# Fitting a nanobody to a PepSY domain

The surface this nanobody covers is mostly β-strand, with aromatic and aliphatic side chains set among acidic residues and neighboring loops. It belongs to a PepSY domain-containing protein from Actinomycetota.

Target sequence: MFEAVEFIEIQEEGRPNPTPSERVLGTFADEQEAVAVGRAAKDQFHSEGRAEYAWWVVRNQGAQLANWIADSSNNQEFVLDLRTGQLVEVE

Starting nanobody: QVQLVESGGGLVQAGGSLRLSCAASGSISSYLKVGWYRQAPGKQRELVAAITRKGKLKYADSVKGRFTLSRDNAKNTVYLQMNSLKPEDTAVYYCNVIWDRFYWGQGTQVTVSS

Structure prediction before any mutation:
Amino acid sequence: MFEAVEFIEIQEEGRPNPTPSERVLGTFADEQEAVAVGRAAKDQFHSEGRAEYAWWVVRNQGAQLANWIADSSNNQEFVLDLRTGQLVEVE
Amino acid sequence: QVQLVESGGGLVQAGGSLRLSCAASGSISSYLKVGWYRQAPGKQRELVAAITRKGKLKYADSVKGRFTLSRDNAKNTVYLQMNSLKPEDTAVYYCNVIWDRFYWGQGTQVTVSS
């Protein structure tokens, strides 16, 4: 089963490394469905103009298979394909 | 785990220069992004300068032409050269790294007096 998970880091002045919140978005038999859910969550976070730092993971039995990272303050997004180790910038 | 230690902040007169350093615990050539953010009191943390592993370089509009990001992969250190400093540059500066998540240093204070 593939799990799509959201992490949000709420910035506090003077505390740069707070514990992120973790939210399981869903569990799926199909990896591509989990990926679509993770990407949609990233897109919604971006559209809301939030200042928090966030990342999304697709994982299977604890192993991370995909990773999106968004910083809405600078409108820059990355996807790391953990199977190949290749960085892919999201347009 | 990524640990980051900043140094080089301080008090400087307007028009002056400072060089910030960030020593990373891992190989900086392997991180997705390395760079600097800053946060002034009561304001949101904002990007100052960053470079991705593939070499994409970005500066905030307010610092272009004055600040230069560089790195020394052999020393696992990222630098921010800050020239022509203005009072508006006063902030805590944070080293930032992206690998599998965001990582931040503890911050170094930069204060620019008029």

All structures and binding effects here are computed predictions, not measurements. Numbering is sequential along each chain, without an antibody scheme.

Initially, the binder's CDR1 and CDR2 loops cover target Phe78 and Leu87, while CDR3 lies across target Tyr53, Trp55 and Ile69. Each variant mutates the binder and is compared with the baseline, the best design so far.

## The CDR loops around target Ile69 and Leu87

What happens when p.Leu32Pro, p.Arg53Trp and p.Arg101Lys are combined?

Prediction: Binding is worse. Binder Leu32 and Arg53 originally rest against target Leu87, and binder Arg101 forms a salt bridge with target Glu9. The model cannot place the variant reliably, so its contacts are unknown and no single mutation can be blamed.

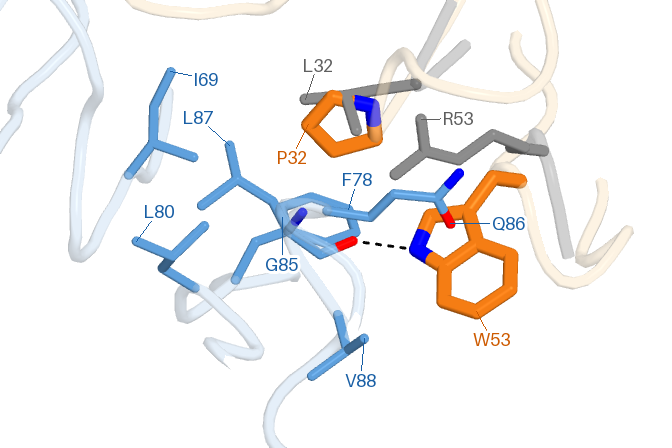
Mutations p.Arg53Trp and p.Leu32Pro near target Phe78 and Leu87, with old side chains gray, new ones orange and target residues blue. Dashes in these pictures mark polar contacts in a single prediction; the discussion ignores those that don't recur across predictions.

What does p.Asp100Gly do in CDR3?

Prediction: It is harmless but no improvement, so the baseline stays. Binder Asp100 only grazes the target, while glycine makes a backbone hydrogen bond to target Asn67. The aspartate side chain seems to contribute little.

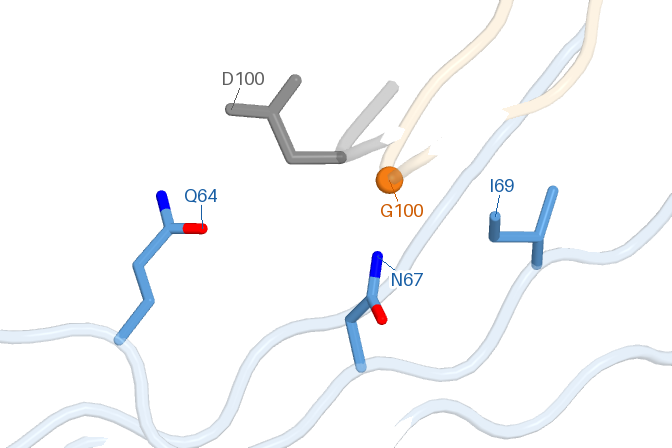
Mutation p.Asp100Gly beside target Gln64, Asn67 and Ile69.

How does the neighboring p.Trp99Lys fare?

Prediction: The variant is expected to bind better and becomes the baseline. Binder Trp99 leans on target Leu80, whereas lysine merely skims target Ile69 and Leu87. These contacts do not explain the gain.

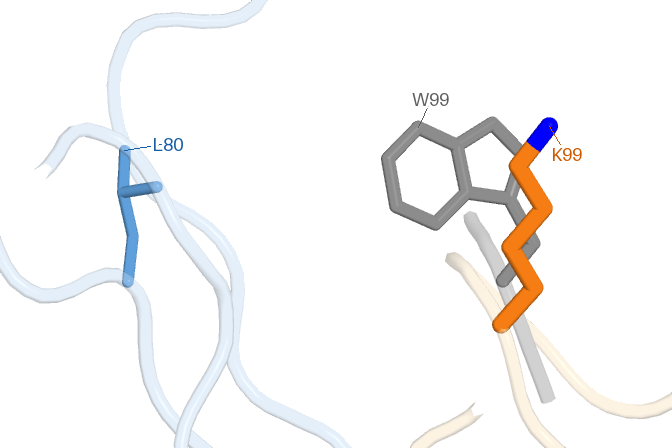
Mutation p.Trp99Lys beside target Leu80.

What about p.Leu32Phe in CDR1?

Prediction: Affinity is lower. Binder Leu32 now touches both target Phe78 and Leu87, but phenylalanine keeps only Leu87. The rigid ring may fit this spot less well than a branched side chain.

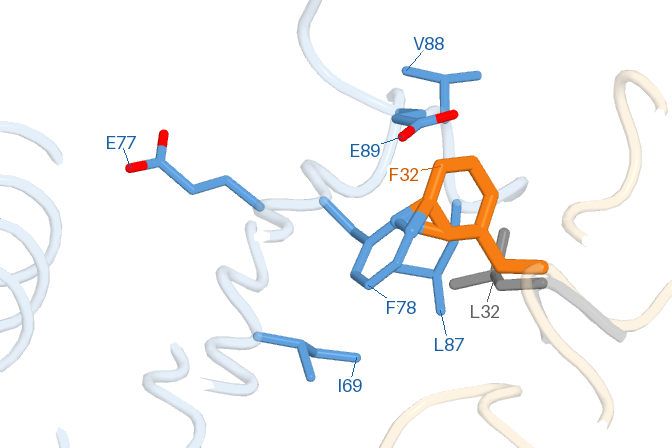
Mutation p.Leu32Phe near target Phe78 and Leu87.

What follows from p.Lys33Arg, p.Arg53Ser and p.Asp100Glu together?

Prediction: Affinity is far higher, and all three carry forward. Binder Arg33 keeps lysine's salt bridge to target Asp71 and adds a hydrogen bond to target Gln76. Binder Ser53 gives up a hydrogen bond to the target Leu87 backbone, and Glu100 loses its backbone bond to target Asn67. Arginine's broad guanidinium group may help by serving two partners, but its effect is not isolated.

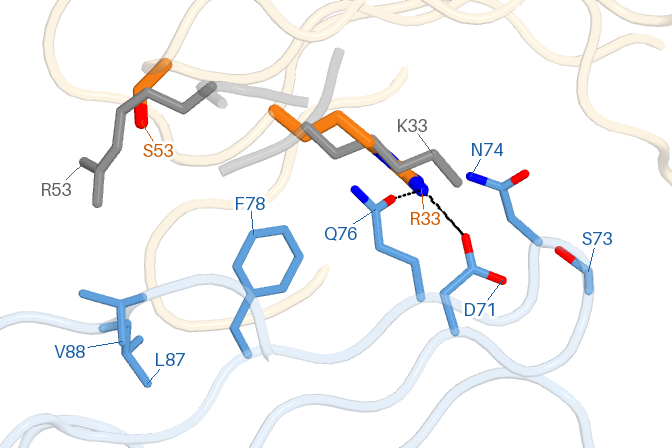
Mutations p.Lys33Arg and p.Arg53Ser near target Asp71, Gln76 and Leu87.

## Target Glu9, Glu89 and the aromatic patch

How do p.Thr52Ile, p.Glu100Asp and p.Arg101Gln affect binding?

Prediction: They impair it greatly. Binder Gln101 still lies against target Trp55 but, being neutral, loses the salt bridge to target Glu9. Binder Ile52 stays peripheral, like threonine, and Asp100 regains the backbone bond to target Asn67. Binder Lys56 also loses its salt bridge to target Glu89, so lost charge pairing is a plausible cause.

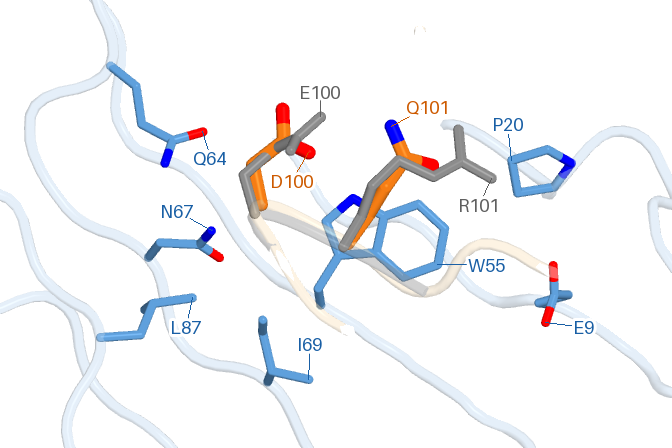
Mutations p.Arg101Gln and p.Glu100Asp near target Glu9, Trp55 and Asn67.

What does p.Thr52Asn do alone in CDR2?

Prediction: The variant is far less likely to bind, by the model. Binder Thr52 brushes target Gln76 and Glu89; asparagine brushes only Glu89. The cost may be indirect, since binder Tyr37, Lys56 and Lys58 lose polar links to target Ser73, Glu89 and Asn74, respectively.

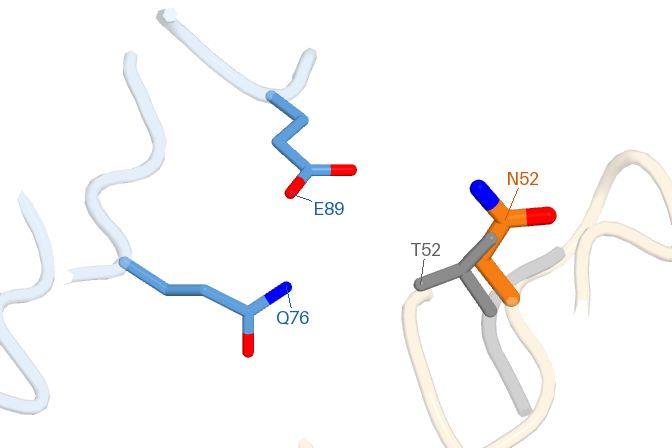
Mutation p.Thr52Asn beside target Gln76 and Glu89.

What if p.Lys58Tyr, p.Arg101Met and p.Phe102Ile arrive together?

Prediction: Binding is much worse, with no dependable bound structure. In the baseline, binder Lys58 hydrogen-bonds to target Asn74, and binder Phe102 nestles among target Tyr53, Trp55, Ile69, Ala70 and Asp71. Disturbing either could matter, as could removing the charge facing target Glu9.

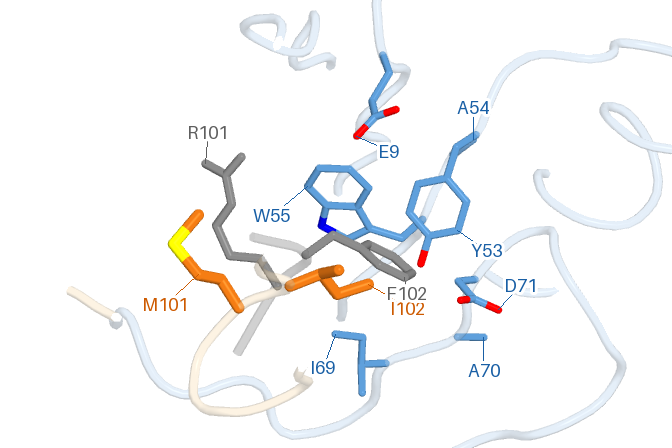
Mutations p.Phe102Ile and p.Arg101Met near target Glu9, Tyr53 and Trp55.

How do the chemically conservative p.Leu32Val, p.Arg101Lys and p.Phe102Tyr compare?

Prediction: They are very harmful together, and the binder's placement is again uncertain. Valine shortens the side chain facing target Phe78 and Leu87, lysine reshapes the charge facing target Glu9, and tyrosine adds a hydroxyl to a closely surrounded ring. Similar chemistry apparently does not guarantee a similar fit.

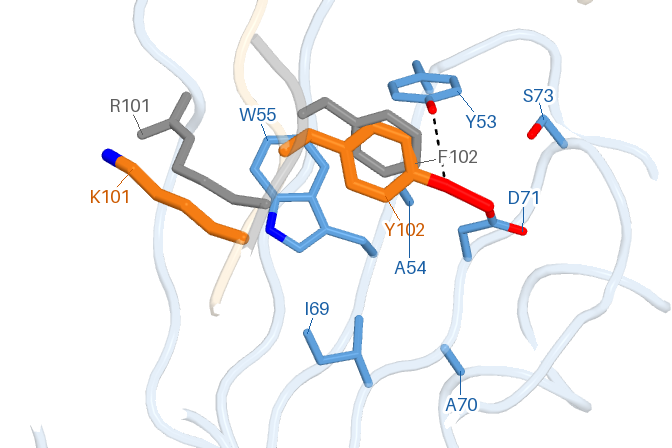
Mutations p.Phe102Tyr and p.Arg101Lys near target Tyr53, Trp55 and Asp71.

## The target strand from Gly85 to Glu89

What comes of p.Tyr31Leu, p.Leu32Asp and p.Thr52Asn?

Prediction: Binding improves, and all three enter the baseline. Binder Tyr31 has no lasting contact, but Leu31 sits against target Gly85 and Gln86 and bonds backbone to backbone with target Leu87. Binder Asp32 abandons leucine's contacts, while Asn52 and Ser53 gain hydrogen bonds to target Glu89 and Gln86, respectively.

This hold on the strand seems to outweigh the losses, including binder Arg33's salt bridge. Since p.Thr52Asn alone is predicted to be very harmful, its effect probably depends on its neighbors.

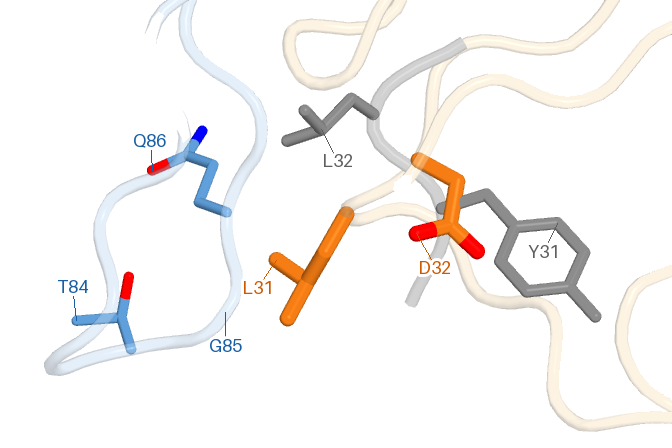
Mutations p.Tyr31Leu and p.Leu32Asp near target Thr84, Gly85 and Gln86, with the old binder overlaid on the new pose.

## Across the sheet, from target Trp55 to Leu87

What is the effect of p.Phe102Val?

Prediction: Affinity is much lower. Binder Val102 still reaches target Tyr53 and Trp55 but loses Ile69, Ala70 and Asp71. It appears too small to span the patch that phenylalanine covers.

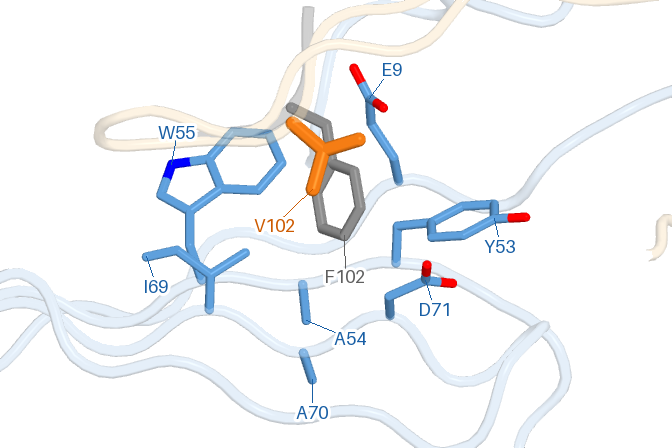
Mutation p.Phe102Val among target Tyr53, Trp55, Ile69 and Asp71.

Where do p.Arg33Asn, p.Glu100Ser and p.Arg101Lys lead?

Prediction: The variant binds far worse in the model. Binder Asn33 stays against target Phe78 but trades the hydrogen bond with target Gln76 for one with the Leu87 backbone. Binder Ser100 preserves a backbone bond to target Asn67. Binder Lys101 retains target Trp55 yet loses the Glu9 salt bridge, suggesting that arginine's reach and shape matter alongside its charge.

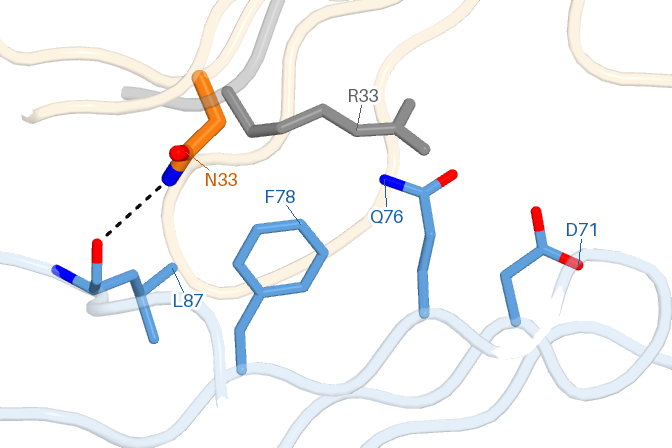
Mutation p.Arg33Asn near target Gln76, Phe78 and Leu87.

How does a variant with p.Asn52Asp, p.Ser53Pro and p.Lys99Trp behave?

Prediction: It is less likely to bind. Binder Asp52 replaces a hydrogen bond to target Glu89 with a nearby like charge. Binder Pro53 touches target Phe78 and Leu87 but cannot donate serine's hydrogen bonds, and binder Leu31 loses its hold on the strand. Binder Trp99 gains packing against target Leu80, Gly85 and Leu87, apparently too little to compensate.

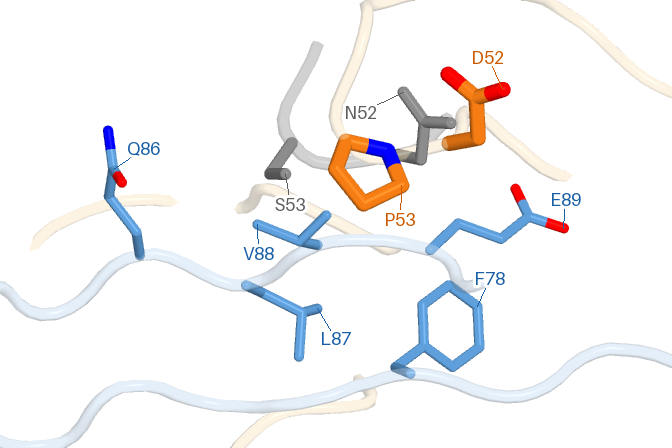
Mutations p.Ser53Pro and p.Asn52Asp near target Gln86, Leu87 and Glu89.

What do p.Lys58Ser, p.Arg101Asn and p.Phe102Ile do jointly?

Prediction: They severely impair binding, and no trustworthy complex emerges. Binder Lys58 has only glancing contacts in this baseline, so suspicion falls on losing Arg101 and Phe102, the partners of target Glu9 and the aromatic patch.

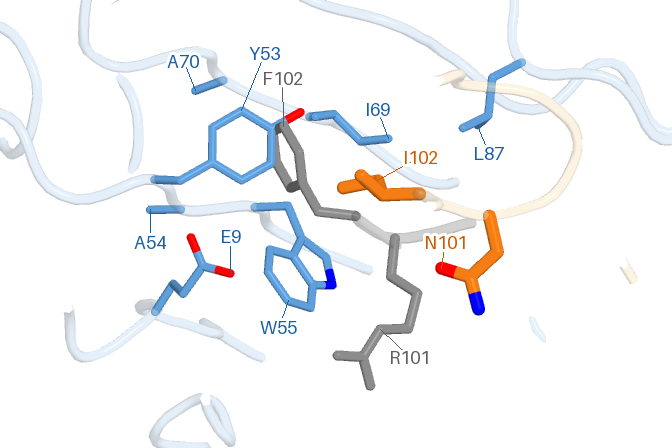
Mutations p.Phe102Ile and p.Arg101Asn near target Glu9, Tyr53 and Trp55.

And p.Phe102Ile by itself?

Prediction: Affinity is far lower. Isoleucine keeps target Trp55 and Ile69 but misses Tyr53, Ala70 and Asp71. Binder Arg101 also loses its salt bridge, so the phenyl ring may help position its neighbor as well as cover the patch.

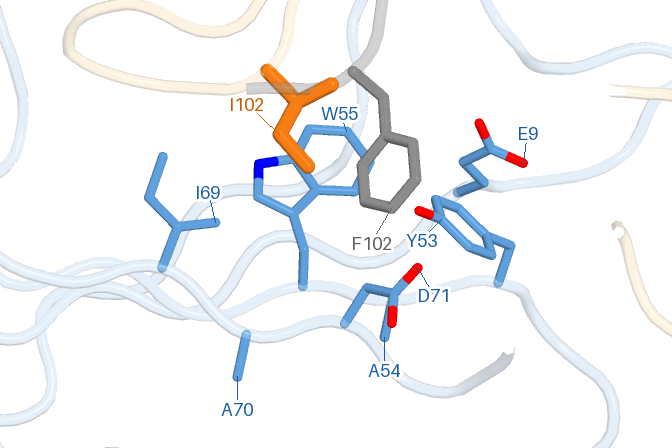
Mutation p.Phe102Ile among target Glu9, Tyr53, Trp55 and Ile69.

What changes with p.Ser53Val in CDR2?

Prediction: Binding is worse. Binder Ser53 hydrogen-bonds to target Gln86 and the Leu87 backbone, whereas valine, lacking a hydroxyl, simply rests against Leu87. Binder Leu31 loses its backbone bond too, suggesting that these contacts support one another.

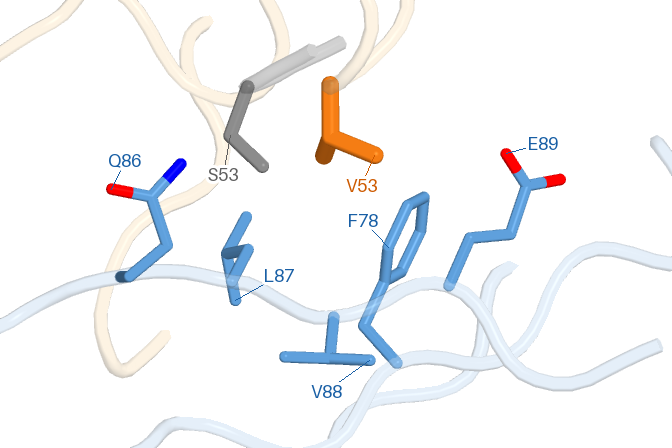
Mutation p.Ser53Val beside target Gln86 and Leu87.

What results from p.Leu31Tyr, p.Ser53Gly and p.Phe102Met?

Prediction: The variant is much less likely to bind. Binder Tyr31 and Gly53 let go of the strand, and the nanobody shifts, bringing its Asp32 against target Gln86 and Leu87. Binder Met102 retains target Tyr53, Ile69 and Asp71 but loses Trp55 and Ala70. Either region could account for the decline.

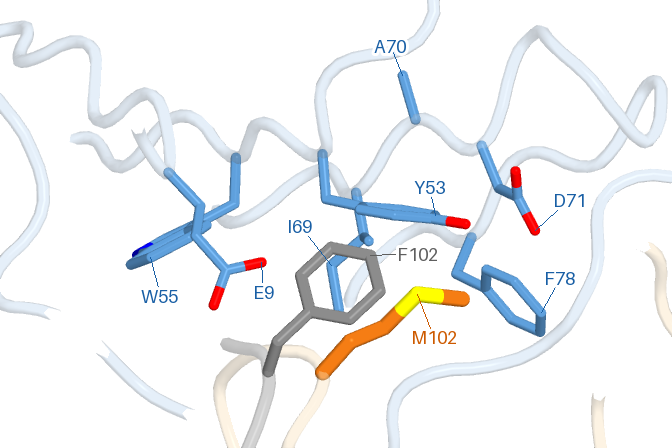
Mutation p.Phe102Met among target Tyr53, Trp55, Ile69 and Asp71.

How does p.Lys99Gln fare in CDR3?

Prediction: Affinity is about unchanged, and lysine stays. Both side chains only skim target Ile69, Leu80 and Leu87, so positive charge seems unnecessary here.

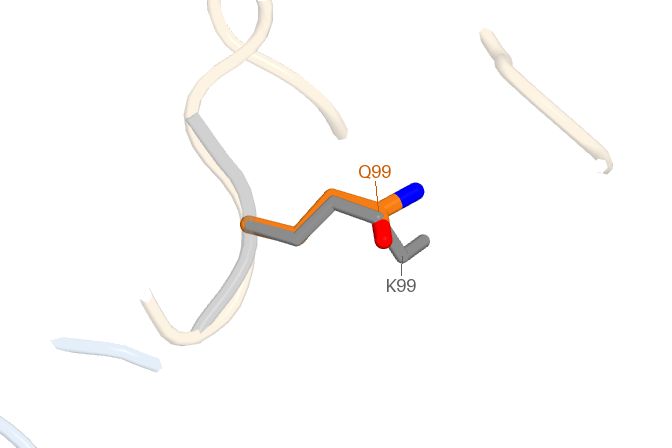
Mutation p.Lys99Gln, with no target residue near enough to draw.

## What this surface wants from a binder

The best design carries p.Tyr31Leu, p.Leu32Asp, p.Lys33Arg, p.Thr52Asn, p.Arg53Ser, p.Trp99Lys and p.Asp100Glu. It is predicted to bind far better than the start, with a confidently modelled interface.

Final nanobody: QVQLVESGGGLVQAGGSLRLSCAASGSISSLDRVGWYRQAPGKQRELVAAINSKGKLKYADSVKGRFTLSRDNAKNTVYLQMNSLKPEDTAVYYCNVIKERFYWGQGTQVTVSS

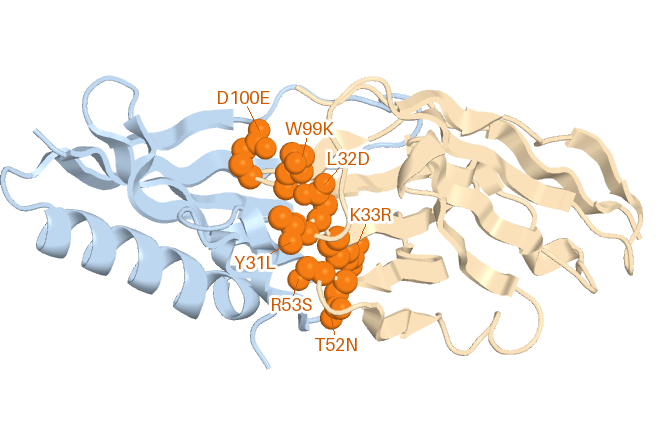
The final complex, with the target pale blue, the binder pale orange and side chains that differ from the start as orange spheres.

In CDR3, the predictions favor Phe102 spanning the patch around target Tyr53, Trp55 and Ile69, with binder Arg101 pairing with target Glu9. The case for phenylalanine is firmer, because arginine is only ever replaced alongside other mutations. Binder position 99 suits lysine or glutamine over tryptophan, and position 100 contributes mainly its backbone.

Along the target strand from Gly85 to Glu89, they favor binder Leu31 for packing and backbone pairing, with neutral Asn52 and small, polar Ser53 for hydrogen bonds, all in the company of Asp32. Binder Arg33 offers a long hydrogen-bond donor to target Gln76. Binder Tyr37, Ile98 and Trp104 also support the interface, though no variant tests them.

The predictions argue against aliphatic replacements for binder Phe102, valine at position 53, and probably an acid facing target Glu89. They also discourage adopting Asn52 without the CDR1 mutations that accompany it.